A tryptophan set in a helix is the most distinctive residue of the site considered here, on a Knr4/Smi1-like domain-containing protein. The binder is a nanobody. All structures and binding changes below are computed, by a model judging predicted interfaces, and none is measured.

Target sequence: MEDLIGTQEPQQRITDPAAAVHALERAIPGLVEHRRPEPAPVNWRLLEEGLGTRLPTDYKLLAALYPTFTLGDFLVVGLPAPGAEHRRLHGIRDDLEIVQDWWEADMSIGLRPHPAPGGLLPWAQSNQGDLFLWTTTTAEPDDWPVTVASRNGGWWNYLGGAVQFVAELIDGTLQPWELPPVRPEVIAHRH

Starting nanobody: EVQLVESGGGVVQPGRSLRLSCAASGFIFEYYDMHWVRQAPGKGLEWIGWIITEGTTFYNPSLKSLVTISRDDSTNTLYLQMNSLRAEDTAIYYCARGRILRGRPIFDYWGKGTLVTVSS

Predicted complex (target, then binder):
Amino acid sequence: MEDLIGTQEPQQRITDPAAAVHALERAIPGLVEHRRPEPAPVNWRLLEEGLGTRLPTDYKLLAALYPTFTLGDFLVVGLPAPGAEHRRLHGIRDDLEIVQDWWEADMSIGLRPHPAPGGLLPWAQSNQGDLFLWTTTTAEPDDWPVTVASRNGGWWNYLGGAVQFVAELIDGTLQPWELPPVRPEVIAHRH
Amino acid sequence: EVQLVESGGGVVQPGRSLRLSCAASGFIFEYYDMHWVRQAPGKGLEWIGWIITEGTTFYNPSLKSLVTISRDDSTNTLYLQMNSLRAEDTAIYYCARGRILRGRPIFDYWGKGTLVTVSS
Repeated sequence: MEDLIGTQEPQQRITDPAAAVHALERAIPGLVEHRRPEPAPVNWRLLEEGLGTRLPTDYKLLAALYPTFTLGDFLVVGLPAPGAEHRRLHGIRDDLEIVQDWWEADMSIGLRPHPAPGGLLPWAQSNQGDLFLWTTTTAEPDDWPVTVASRNGGWWNYLGGAVQFVAELIDGTLQPWELPPVRPEVIAHRH
Repeated sequence: EVQLVESGGGVVQPGRSLRLSCAASGFIFEYYDMHWVRQAPGKGLEWIGWIITEGTTFYNPSLKSLVTISRDDSTNTLYLQMNSLRAEDTAIYYCARGRILRGRPIFDYWGKGTLVTVSS
């Protein structure tokens, strides 16, 4: 694991999706201004069949409540919208091609892209070429850790869920190895 | 075949505004992030900004107050709105398809560009 910077553990992994979203909303006070008036009816069957896996429930709750949003003019949290699930699938598959290229170049610390067993599954990106992924270590998506692939070729793990990861990145409780400080300024664009 | 064709360039007076267009064909436009880049005479390429498929934009900080990028997926068209133009904005303006990977822009297709000359 020559390119693995390390692993971080949250003080306590948040397992309740609503609690994870609330932690994110506390870390990013301006986020609630973008909350949908009603939960979005995302077609999860189409997305999960297209990906060949179920997705974490904290991510699904976040997507029901918010459109894709950007933090600190840097981090893009990609979330599907009703009627545009195919667009999200294409974006994920495009990122998976990047992971495949890294694997072929021996630049992915021995990890392959999903759907290979234990493969990497992207869920966010930065405007500088960082990827934020799940390592699909088990059949239970709610147990998947987050993996960061930095623009500089470093890799690190966070042993909590994606929504908690974003909350703790913003509030400073985790070390942002090879990432700039991410400010809580929110931009969301409804499609 | 992928094609990107810029239009809307020309000679404009300082202080005026100009809107450039980029017509895309040969690919599913709504699936791709798009970029604007310019090259002033005798200078290197300068990245202007990026618009992702969901419509969110990122800009070169030095140009952020001067430009707006938008897209119309129903007409496969990318736009660059430029305001309060100055002589230093004279350049060839290109649209490009691609992504930023490991801190480097990797653009697989470019237009031929459209010339903007800001002159009194």

Numbering runs sequentially along each chain and follows no antibody scheme. Each variant is built on, and compared with, the best design so far, which I call the reference. At first that is the starting nanobody, which the model cannot place on the target with confidence.

R102G removes the long, positive side chain of the binder's Arg102 in CDR3. Without a dependable starting pose, there is no telling what that arginine touches. The predicted affinity is flagged as down. The variant has no dependable pose either, so contacts cannot explain the loss, and Arg102 stays.

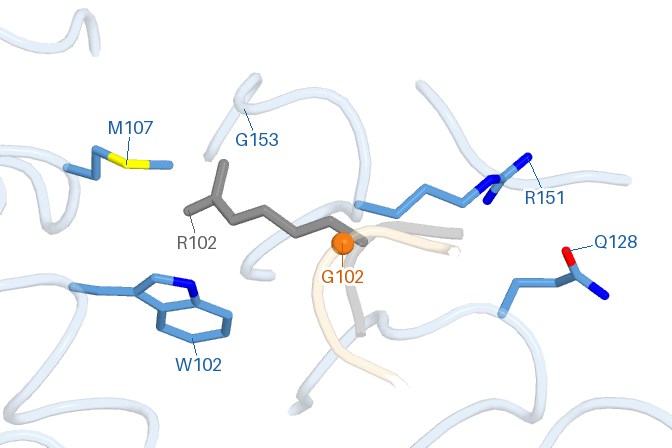
R102G, with the old side chain in gray, the new residue in orange, and target residues Trp102, Met107, Gln128, Arg151 and Gly153 in blue. Only one of the repeated predictions is pictured each time, with dashes for its possible hydrogen bonds; the discussion ignores those that don't recur across predictions.

R99T replaces another CDR3 arginine, whose partners are also unknown, with a short, neutral threonine. If this substitution were made, binding would probably be compromised. The placement remains uncertain, so it is only a guess that the position needs charge or reach.

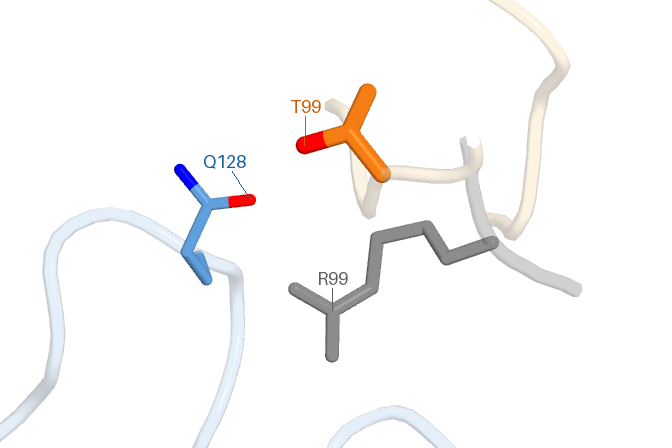
R99T near target Gln128, with the old binder laid onto the new pose.

F58Y adds a hydroxyl to the ring of the binder's Phe58 in CDR2, again with no contacts to go on. The computed result for binding is a loss relative to the reference. Tyrosine makes the tip of the ring polar, but the complex is too uncertain to show whether that is the trouble.

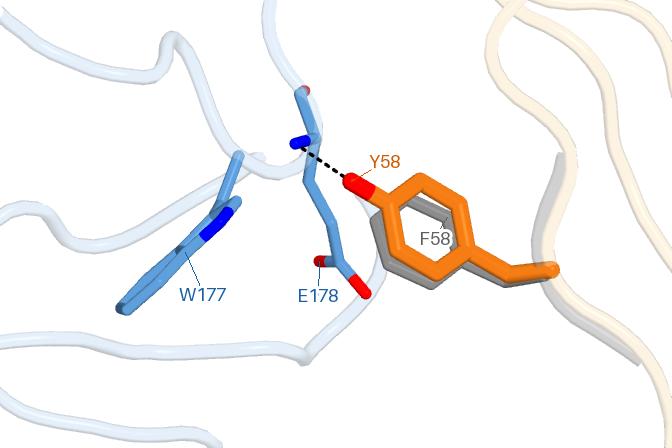
F58Y with target Trp177 and Glu178, the old binder superimposed on the new pose.

Y31N trades the binder's aromatic Tyr31 in CDR1, which has no assignable partner, for a small amide. With this tried, binding drops, per the model. No trustworthy interface emerges to say why.

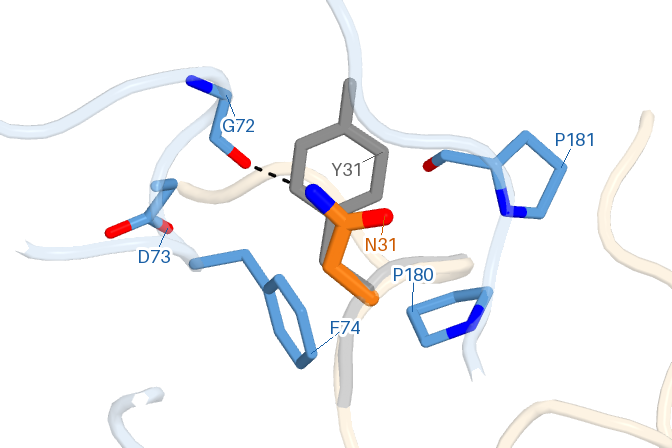
Y31N with target Gly72, Asp73, Phe74, Pro180 and Pro181, the old binder laid onto the new pose.

Y31L puts a branched, hydrophobic leucine in place of the same tyrosine. This variant is expected to lose affinity for the target. Its pose is unresolved too, although the failure of both a polar and an aliphatic replacement suggests that something particular to tyrosine is useful here.

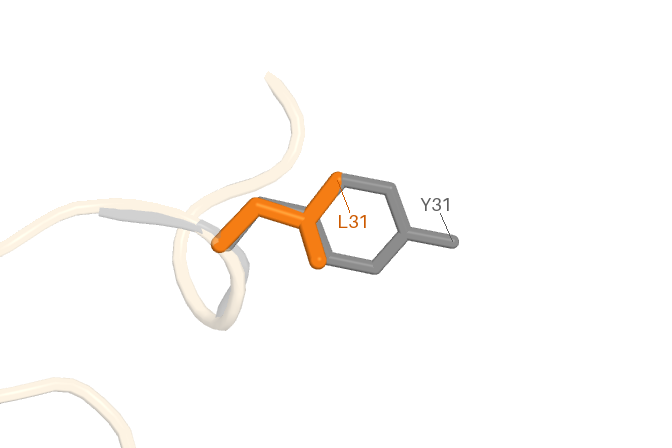
Y31L with the old binder laid onto the new pose and no target residue near enough to draw.

Y32E changes the next CDR1 tyrosine, its contacts likewise unknown, to a negatively charged glutamate. In the model, this form of the binder grips the target about as tightly as the reference. It still does not settle into a credible pose, and the starting sequence remains the reference.

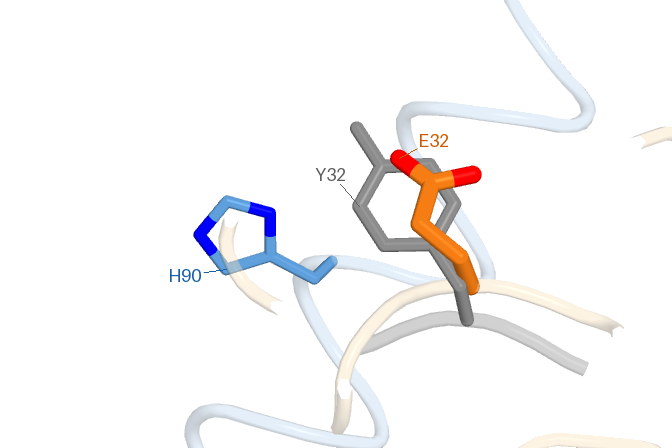
Y32E beside target His90.

T53A trims the binder's Thr53 in CDR2 to alanine, taking away a hydroxyl and a methyl group whose surroundings are undefined. Here the predicted affinity is flagged as up, and by a large margin. The nanobody now takes a confident pose, with Ala53 resting against the target's helical Arg87.

A reasonable inference is that CDR2 approaches this helix closely, leaving room for alanine but little for a side chain branched right next to the backbone. With no reliable threonine pose to compare, that crowding cannot be confirmed. T53A is carried forward into the reference.

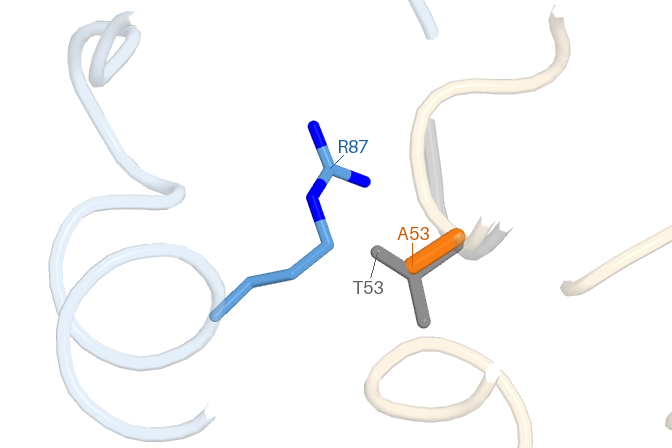
T53A beside target Arg87.

L101V shortens the binder's Leu101 in CDR3, which lies against Ile98 on a target helix. If this substitution were made, binding would probably be improved. Val101 keeps the Ile98 contact and also meets the target's Trp102, the tryptophan mentioned at the outset. Elsewhere, the binder's Arg99 gains a hydrogen bond to target Gln125 and its Arg102 comes against target Gly153, while its Phe58 loses touch with target Phe74.

Isoleucine and tryptophan offer a nonpolar surface that suits either side chain chemically, so the difference is probably one of shape. The more compact valine may let the loop sit closer, which would also account for the new contacts of its neighbours. L101V joins T53A in the reference.

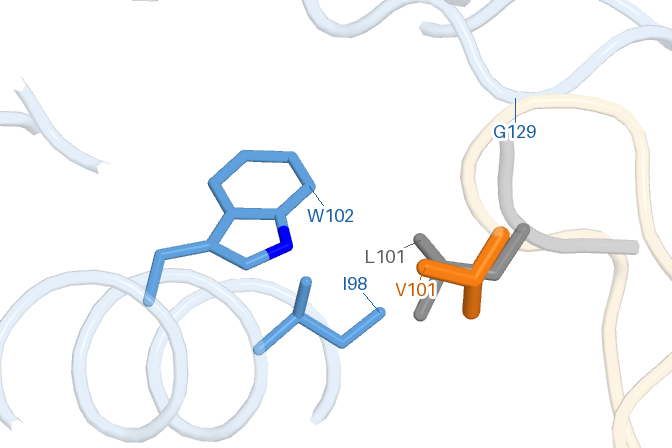
L101V with target Ile98, Trp102 and Gly129.

R99I puts a hydrophobic isoleucine at binder position 99. In the reference, Arg99 forms salt bridges with the target's Asp94 and Asp95, leans on Ile98 and hydrogen bonds to Gln125. The computed result for binding is a large loss, and the model can no longer place the nanobody reliably.

Isoleucine could in principle pack against a nonpolar neighbour, but its side chain can neither pair with a carboxylate nor donate a hydrogen bond. Taken with the earlier threonine result, this suggests that the acidic stretch of the target helix calls for a long, positive side chain. Arg99 is retained.

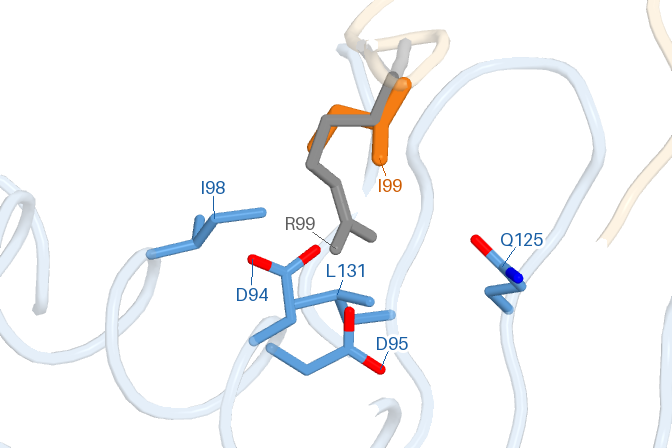
R99I laid onto the earlier design's pose, with target Asp94, Asp95, Ile98, Gln125 and Leu131.

T56P introduces proline into CDR2, where the binder's Thr56 touches the target's Thr70 and His189. With proline tried, modelled binding rises. Pro56 gives up those partners and sits against Val76 on a target strand, and the binder's Phe58 recovers its contact with target Phe74.

Proline's nonpolar ring is a good match for valine, and the gain may come from better hydrophobic packing of CDR2 across this patch. Proline also restricts the backbone, though this comparison alone cannot separate stiffness from packing. The reference now carries T53A, T56P and L101V.

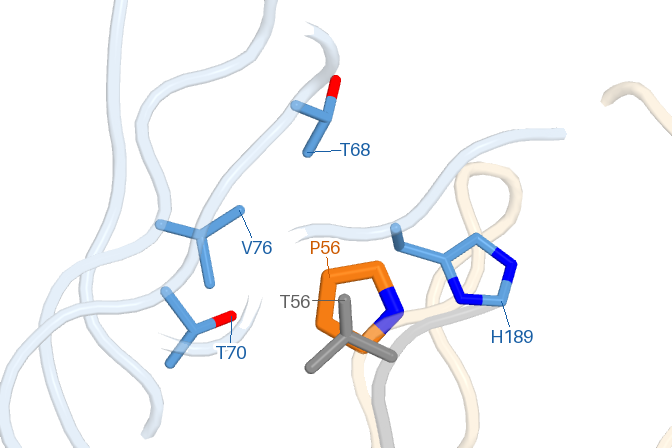
T56P with target Thr68, Thr70, Val76 and His189.

Y32F removes the hydroxyl from the binder's Tyr32, a residue that both hydrogen bonds to the target's His90 and packs against it. The variant is predicted to keep roughly the affinity of the reference. Phe32 preserves the packing without the hydrogen bond, so that bond apparently adds little. This is common at protein surfaces, where water can satisfy the same groups. With nothing gained, Tyr32 stays.

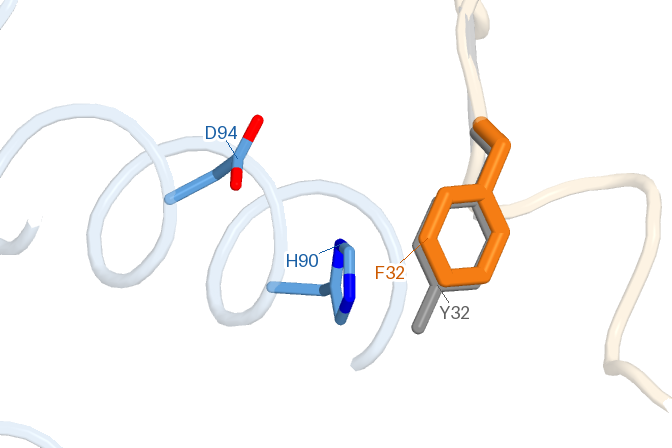
Y32F with target His90 and Asp94.

R102D reverses the charge at binder position 102. In the reference, the arginine lies against the target's Glu2, Trp102 and Arg151, makes a salt bridge with Glu2 and hydrogen bonds to the backbone of Met107. The aspartate form is predicted to grip the target less tightly.

Asp102 only grazes the target's Trp102, Gln128, Gly129 and Arg151, and the binder's neighbouring Val101 loses its contact with the tryptophan. Aspartate seems too short to fill the space, and its charge cannot pair with Glu2. The substitution is dropped.

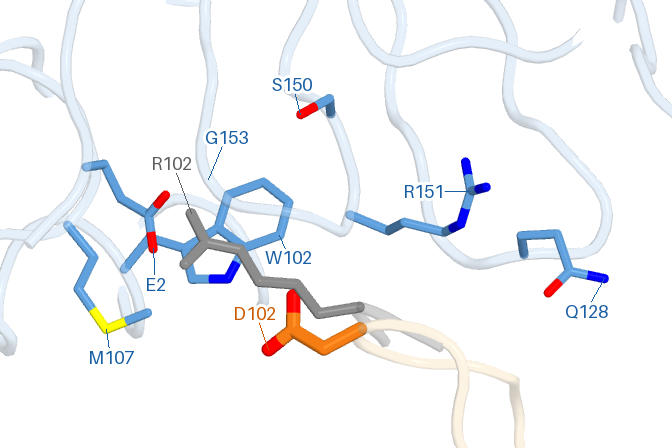
R102D with target Glu2, Trp102, Met107, Gln128, Ser150, Arg151 and Gly153.

P56A replaces the binder's Pro56, which rests on target Val76, with the more flexible alanine. The predicted affinity comes out essentially flat. Ala56 touches target His189, while the binder's Ile52 takes up contact with Val76.

So proline's rigidity does not appear essential. Both proline and alanine are small and nonpolar, and in both designs CDR2 covers this part of Val76, which may be what counts. The reference keeps Pro56.

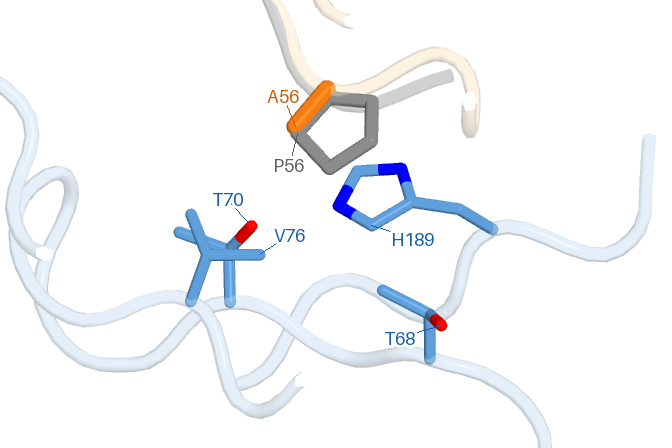
P56A with target Thr68, Thr70, Val76 and His189.

Y32E comes up again, now in a reference where the binder's Tyr32 has a defined role, packing and hydrogen bonding with target His90. If the substitution were made here, binding would probably be about unchanged. Glu32 still hydrogen bonds to His90, but it gives up the packing and brings a negative charge near the target's Asp94. The backbone hydrogen bond from binder Tyr31 to His90 also disappears.

Those changes look unfavourable, so the contacts do not readily explain the tie. Along with the phenylalanine result, it marks position 32 as tolerant. The reference is unchanged.

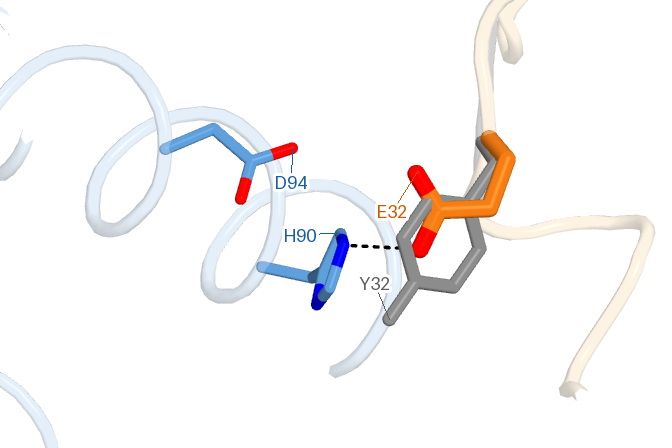
Y32E with target His90 and Asp94.

Y31T puts a small threonine in place of the binder's Tyr31, which lies across the target's helical His86, Arg87 and His90 and hydrogen bonds to His90 through its backbone. For binding, the computed result is a loss relative to the reference.

Thr31 keeps the same partners and the backbone bond. However, the binder's Ala53 comes away from target Arg87, which now forms a salt bridge with the binder's own Asp73. A broad ring probably covers this helix face better than threonine can, and may help hold Arg87 against CDR2. A need for the ring would also fit the asparagine and leucine results. Tyr31 stays.

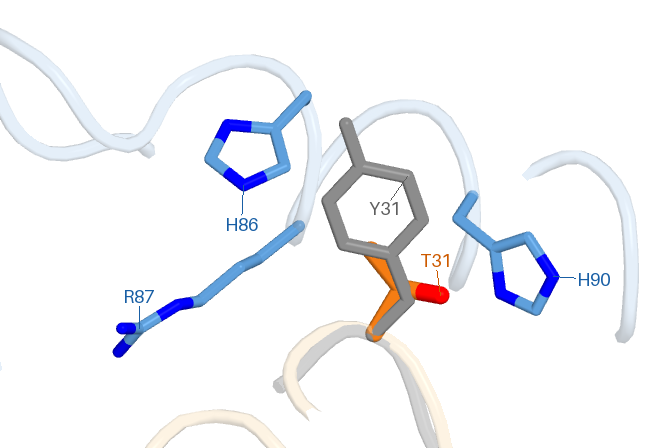
Y31T with target His86, Arg87 and His90.

R102Y substitutes a large, neutral aromatic for the binder's Arg102, the residue that pairs with target Glu2, bonds to the Met107 backbone and lies against Trp102 and Arg151. With tyrosine tried, binding drops, per the model.

Tyr102 fits reasonably well, contacting the target's Glu2, Trp102, Met107 and Arg151 and hydrogen bonding to Glu2. What it lacks is the salt bridge and the bond to the Met107 backbone. Since glycine, aspartate and tyrosine all fall short, the likely requirement is positive charge combined with reach, and bulk alone does not appear to be enough. The arginine is kept.

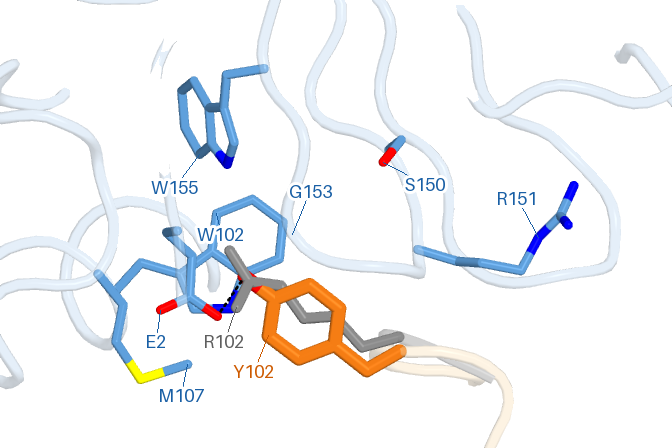
R102Y with target Glu2, Trp102, Met107, Ser150, Arg151, Gly153 and Trp155.

G55R adds a long, charged side chain at the binder's Gly55 in CDR2, which only brushes target His189. This variant is expected to lose affinity. Arg55 makes fuller contact with His189, but the adjacent binder residue, Glu54, no longer rests on target Thr68.

Glycine allows backbone angles that other residues find costly, so arginine may distort the turn, at a price that the new contact does not repay. Gly55 is retained.

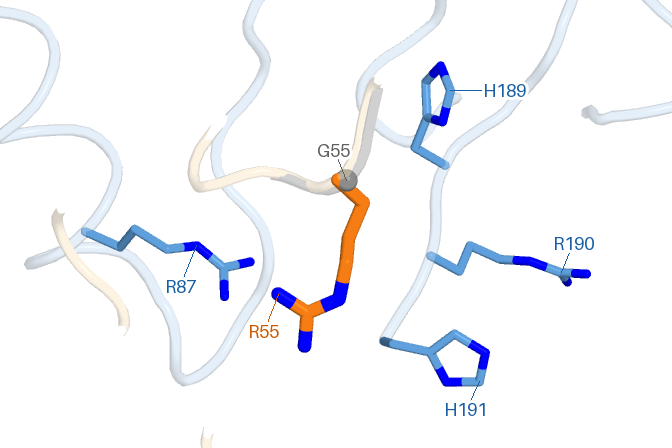
G55R with target Arg87, His189, Arg190 and His191.

The best design of the series carries T53A, T56P and L101V. Its predicted binding is far better than that of the starting nanobody, and its interface is modelled with confidence.

Final sequence: EVQLVESGGGVVQPGRSLRLSCAASGFIFEYYDMHWVRQAPGKGLEWIGWIIAEGPTFYNPSLKSLVTISRDDSTNTLYLQMNSLRAEDTAIYYCARGRIVRGRPIFDYWGKGTLVTVSS

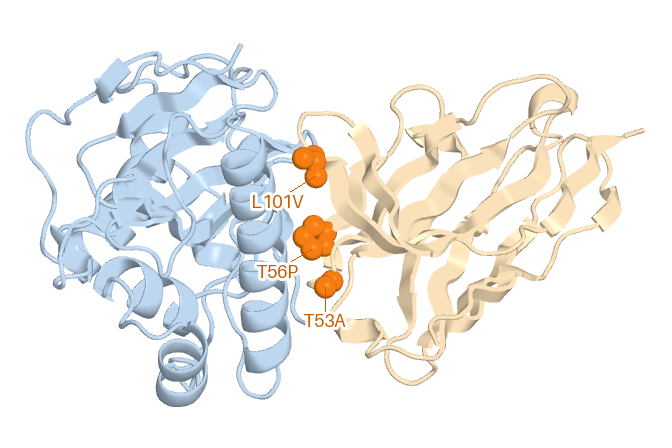
The whole final complex, with the target in pale blue, the binder in pale orange and the side chains changed by T53A, T56P and L101V as orange spheres.

For this target, the predictions favor a CDR3 with a compact hydrophobic residue flanked by arginines. In the final model, the binder's Arg99 pairs with target Asp95 and hydrogen bonds to Gln125, its Val101 covers target Ile98 and Trp102, and its Arg102 reaches target Glu2 and the Met107 backbone. The binder's Ile100 and Gly103 both engage target Gln128, although no variant tests them.

In CDR2 the predictions favor small residues: alanine at 53 against target Arg87, glycine at 55, and proline or alanine at 56 near target Val76. Beside them, the binder's Phe58 spreads over the target patch around Phe74 and Val76. In CDR1 they favor tyrosine at 31, across the target's His86, Arg87 and His90, while position 32 accepts tyrosine, phenylalanine or glutamate. The model also shows binder Trp50 against target Asn127, and salt bridges from binder Glu54 and Lys64 to target Arg88 and Asp73 respectively, all of untested importance.

The changes to avoid, as far as the predictions go, are removing the positive charge at binder position 99 or 102, replacing the ring at 31, adding a hydroxyl at 58, using threonine at 53 or 56, lengthening 101 to leucine, and putting a bulky side chain at 55.